Changing a minibinder against FliT

Our target was the protein FliT from Nitrosomonas.

Target sequence: MNEAQILATYKAILATTRQMLVAVEKNEWDTVNKLGQQCKQLTDTLTAHPIRQVLSKEAQKEKVALIQQIFACDAKIRAITEPGITRLHHYLSSVHKAIE

Starting binder: SEEEEKIKMFKKWYIRLNRQLYKYMKKELKELKKLMKKYKNHPEIYKAIKEDYDNTKKSLKEAEYLVKIDELIEEEEEQ

Modelled complex:
């Protein structure tokens, strides 16, 4: 995969994850499951094509921003589907910071 | 109910999906290290690869709590 294809794949994952969040908020679980299968196919595409080329500085920044947004969206989905996860997340963060 | 089963199915594969992406990001860090070795005698290229490695590693570390939370939830449900 070239640089443009890698970024397009991350963008598609983010867009799909955002659509999943909307569907979860509306309790549209058939839609959520369809979007999940789509997201799996996109992730499999990345896994099948390991990076072997140097990315441009602009592409690196965009990739990192996309990754951060994907995981931020994932955290919101988990907060809805796993009601106790917020308390567990605070606990783990507290233990981590106390060592510093 | 059929809705409850759909929610359980979502939770199962969604945890697997996030672990796959996390595993891919770890593999990407390994490939970036190989590229750093390849270009160690090319200072500008080496620097660009190291920046990508450091930024990707930082982003992955921020997501690490989500992976640990999933492991704790799975252990609790198996009991």

All structures and binding effects described here were computed predictions, not laboratory measurements.

The first candidate combined A48→L, D52→P and A63→R in the binder's second helix. A48 and D52 had touched target Q60, D52 also formed a salt bridge with target K63, and A63 rested against target F71. Predicted affinity was much lower, and the starting design remained the parent, our best so far. The binder could not be placed reliably. Proline may have disrupted the helix, but no change was isolated.

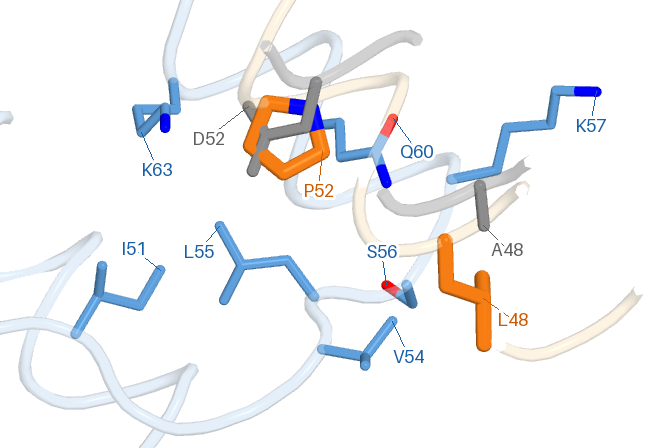
D52→P and A48→L, overlaid on the parent's pose near target Q60 and K63, with old side chains gray, new ones orange and target residues blue. Only one of the repeated predictions is pictured each time, with dashes for its possible hydrogen bonds; the text counts only contacts that most of the models share.

Next came K11→R in the first helix, where lysine had hydrogen-bonded to the backbone of target T81 and paired with target E82. The change was computed to be favorable, and this candidate became the parent. Arginine kept the same partners, so its contacts alone did not explain the gain, although a few new ones appeared elsewhere.

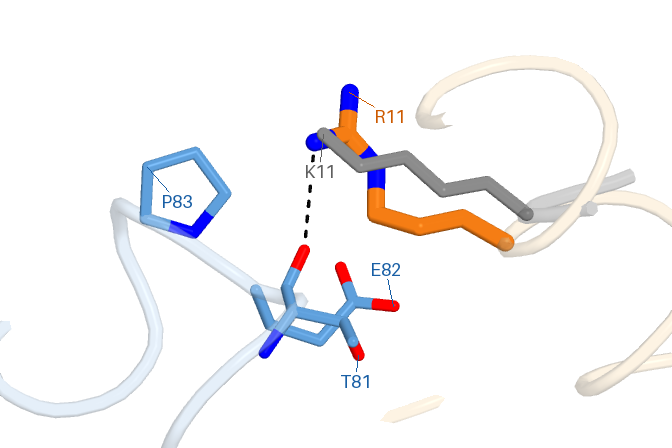
K11→R beside target T81 and E82.

Next door, F10→W enlarged a ring nestled among target M20, W29, V32, I77 and T81. Predicted affinity was lower than the parent's. Tryptophan reached the same residues, so perhaps this largely hydrophobic pocket suited the size and shape of phenylalanine better.

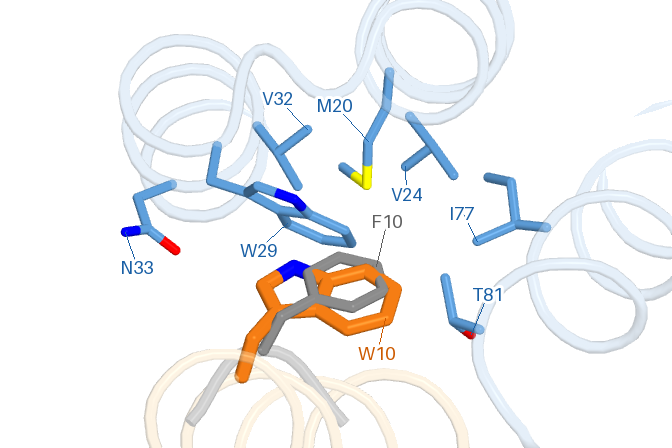
F10→W among target M20, W29, V32 and I77.

Further along that helix, Y24→L replaced a tyrosine lying against target L46 and T47. This was computed to be unfavorable. Leucine retained only L46, and binder Q20 lost contact with target T43 and D44, suggesting that the longer aromatic side chain helped seat this stretch.

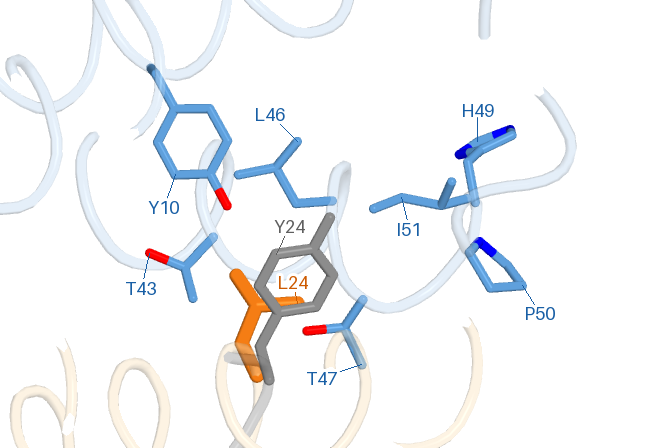
Y24→L near target L46 and T47.

Near the binder's amino terminus, E3→L replaced a glutamate that only grazed target N27 and W29. Predicted affinity came out lower. Leucine did settle against W29, so the contacts offered no clear explanation.

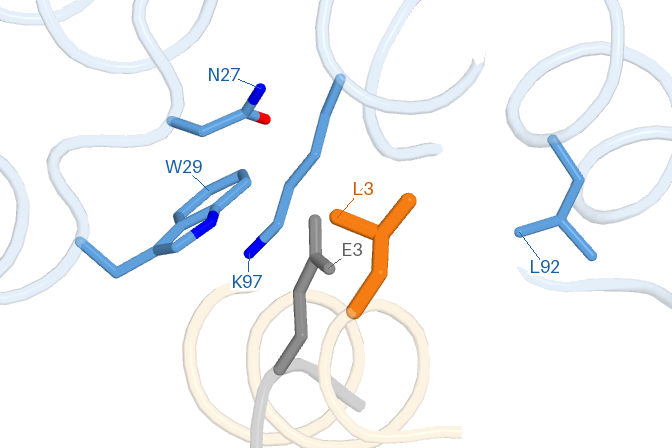
E3→L near target N27 and W29, with the parent overlaid on the new pose.

Another candidate brought together Y24→R, T56→K and L66→Y. Y24 had lain against target L46 and T47, T56 had hydrogen-bonded to target K63, and L66 had touched target R78. The set was computed to be strongly unfavorable, and gave no trustworthy placement. Repulsion between the new lysine and K63 was one possible cause, and loss of the ring at position 24 another.

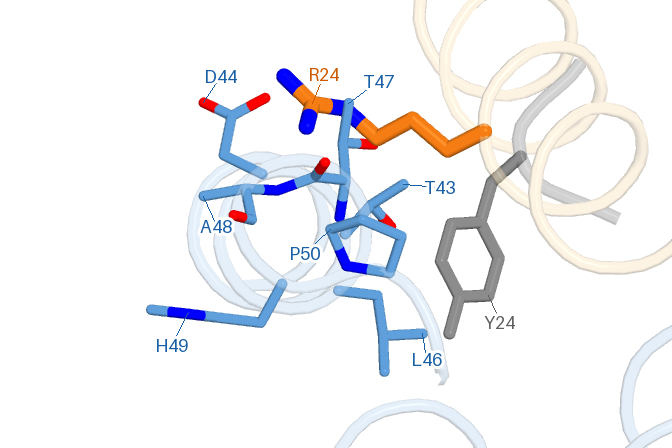
Y24→R, overlaid on the parent's pose near target L46 and T47.

Then came Y14→L and S59→L, one in each helix. Y14 had touched target M20 and I77 and hydrogen-bonded to target D74, while S59 had scarcely reached target V64, I67, Q68 and F71. Predicted affinity was much higher, and both changes were carried forward. L14 kept only I77, whereas L59 rested on V64 and I67, and binder W13 gained a hydrogen bond to target N33. Covering a hydrophobic patch with leucine instead of a small polar serine plausibly helped, though neither change was tried alone.

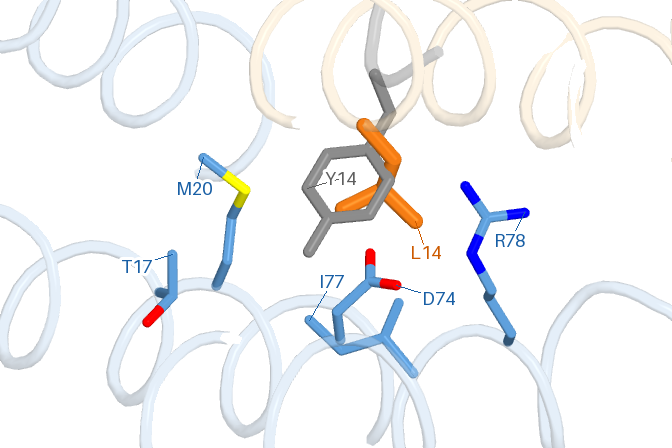
Y14→L near target M20, D74 and I77.

On this new parent, D52→Y replaced the aspartate that touched target Q60 and paired with target K63. The result was a much lower predicted affinity. Tyrosine contacted target V54, L55 and Q60 and hydrogen-bonded to K63, but the salt bridge vanished, as did binder A48's backbone hydrogen bond to Q60. Extra surface apparently could not replace a compact, complementary charge.

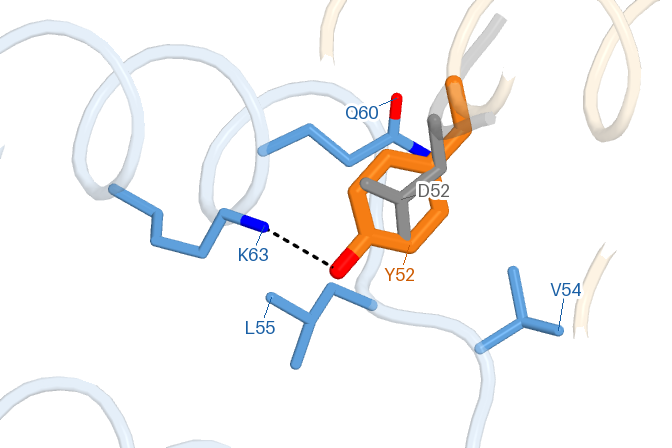
D52→Y among target V54, L55, Q60 and K63.

D52→Y appeared again alongside I7→F and E76→I. D52 had the same partners as before, I7 had leaned on target T81, and E76 had brushed target L88. Predicted affinity was lower than the parent's. F7 added target W29, I76 found no lasting partner, and Y52 again traded the salt bridge for a hydrogen bond. The drop was smaller than with tyrosine alone, so one or both companions may have compensated partly.

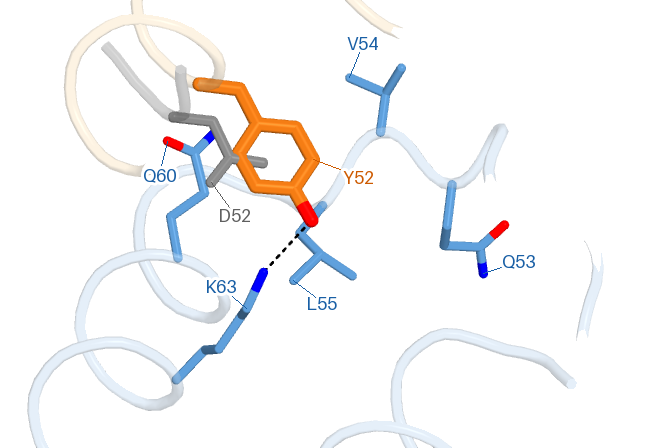
D52→Y near target V54, Q60 and K63.

A63→E changed a second-helix alanine in faint contact with target F71. It was computed to be strongly unfavorable. Glutamate pressed against the ring, while binder R11 lost its salt bridge to target E82. A carboxylate beside a nonpolar ring probably gave up water without gaining a charged partner.

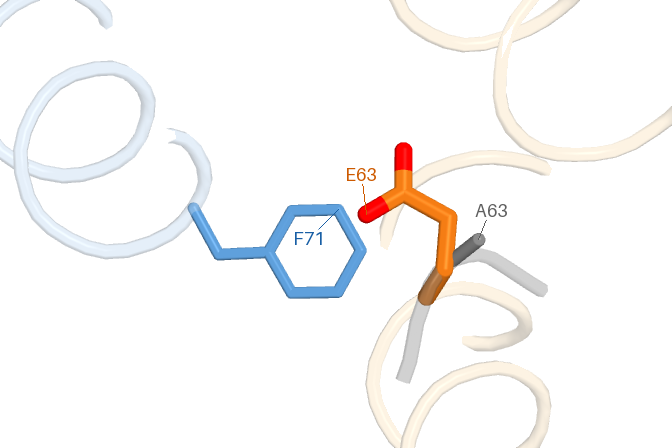
A63→E beside target F71.

The following candidate carried K27→Q, A48→L and E62→T. K27 had skimmed target T47, A48 had made its backbone hydrogen bond to target Q60, and E62 had lain against target F71. Predicted affinity was higher, and all three entered the parent. Q27 met target P50, T62 stayed on F71, and L48 kept the backbone bond while adding target V54 and K57. Added nonpolar contact and removal of a charge beside F71 could both have contributed.

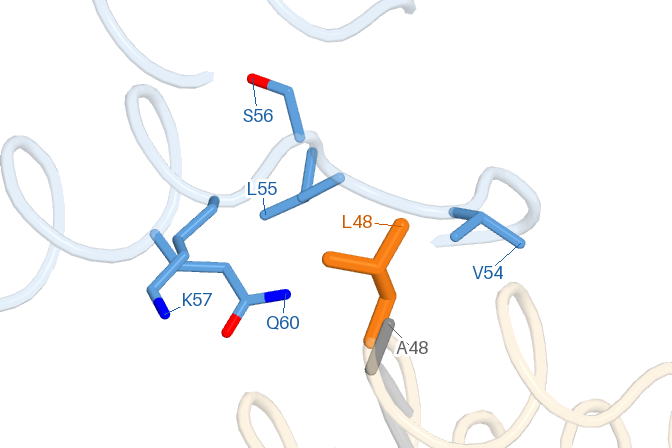
A48→L near target V54, K57 and Q60.

In the first helix, L32→Y replaced a leucine with no consistent target contact. Predicted affinity was essentially unchanged, and the parent stayed. Tyrosine reached target I51 and hydrogen-bonded to target K63, a reminder that new contacts need not bring a net gain.

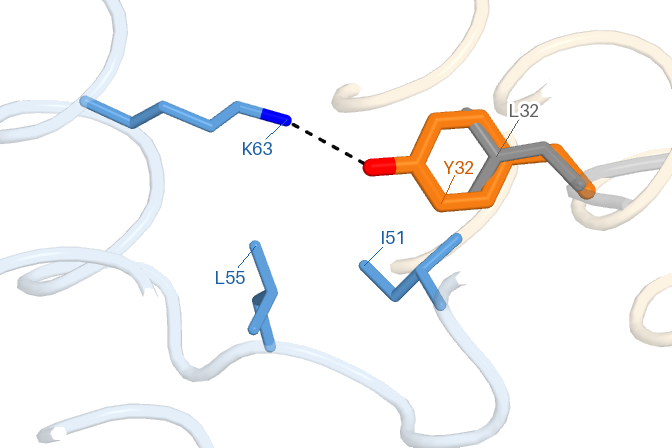
L32→Y near target I51 and K63.

R16→I was then paired with D52→Y. R16 had lain along target K40, and D52 still engaged target Q60 and K63. The pair was computed to be strongly unfavorable. I16 kept K40, while Y52 spread over target I51, V54, L55 and Q60 without holding K63. As with the earlier tyrosines here, the missing salt bridge was a likely cause.

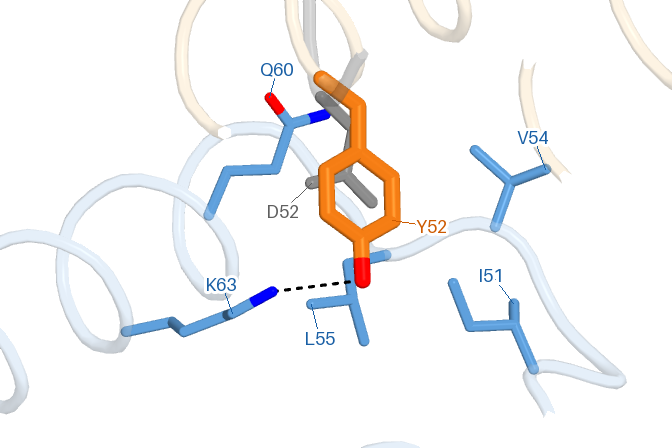
D52→Y among target I51, V54, Q60 and K63.

Another candidate combined K6→N, I69→K and I73→L. K6 had rested on target W29, both isoleucines had lightly touched target R78, and I73 had also grazed target E82 and I85. Predicted affinity stayed about level, and none was kept. N6 retained W29, K69 approached the like-charged R78, and L73 remained peripheral. These positions seemed tolerant, although opposing effects might have cancelled.

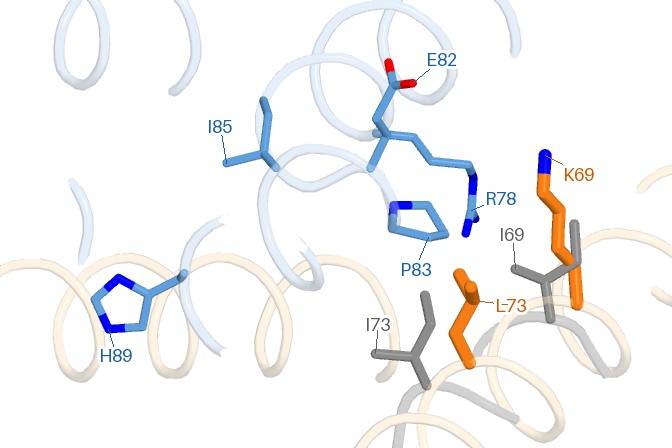
I73→L and I69→K near target R78, E82 and P83.

Back in the first helix, N18→E and Q20→G replaced an asparagine hydrogen-bonded to target D74 and a glutamine touching target T43. The pair was computed to be roughly neutral and was not adopted. G20 made little contact, and E18 formed a salt bridge with target R78 while sitting near the negative D74, so attraction and repulsion may have balanced.

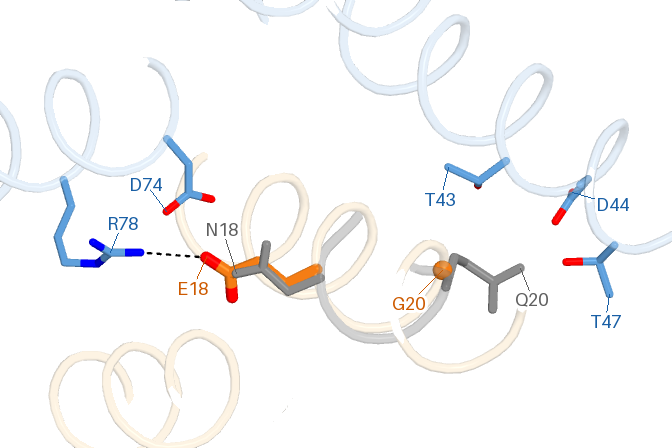
N18→E and Q20→G near target T43, D74 and R78.

K6→N also came with D70→N. K6 had contacted target W29, and D70 had formed a salt bridge with target R78. Predicted affinity hardly moved, leaving the parent in place. N6 kept W29 and N70 hydrogen-bonded to R78, suggesting that a neutral polar partner could serve there.

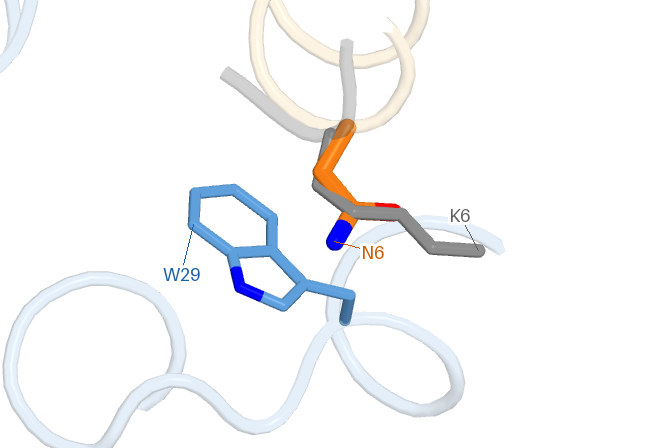
K6→N beside target W29.

The best design overall therefore carried K11→R, Y14→L, K27→Q, A48→L, S59→L and E62→T, and its predicted affinity was much higher than the starting binder's.

Final binder: SEEEEKIKMFRKWLIRLNRQLYKYMKQELKELKKLMKKYKNHPEIYKLIKEDYDNTKKLLKTAEYLVKIDELIEEEEEQ

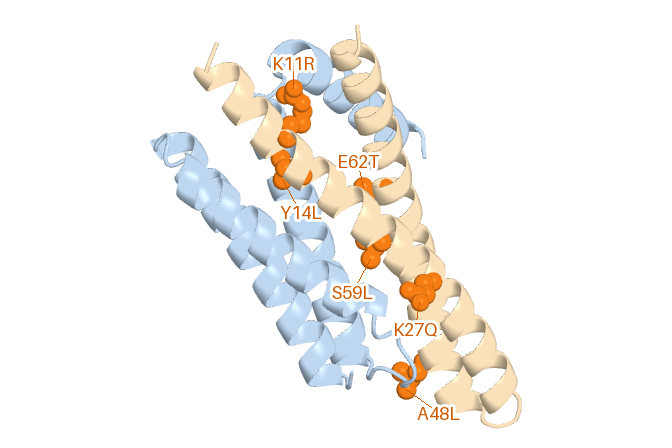
The final complex, with the target pale blue, the binder pale orange and side chains that differ from the start as orange spheres.

So what did this target want from a binder? Along the first helix, the predictions favored phenylalanine over tryptophan at position 10, in the pocket around target M20, V32 and I77, arginine over lysine at 11, and tyrosine over leucine at 24, against target L46 and T47. Along the second, they favored aspartate at 52, opposite target K63, and alanine at 63, beside target F71. They also favored leucines at binder positions 14, 48 and 59, facing target I77, V54 and the V64 and I67 patch respectively, though each arrived with other changes.

The things to avoid, by these predictions, were glutamate at binder position 63, leucine at 3, and trading the salt bridge at 52 for aromatic bulk. Overall, they favored nonpolar side chains sized to the target's hydrophobic patches and a preserved charge pair with target K63, while simply touching more of the target was not enough.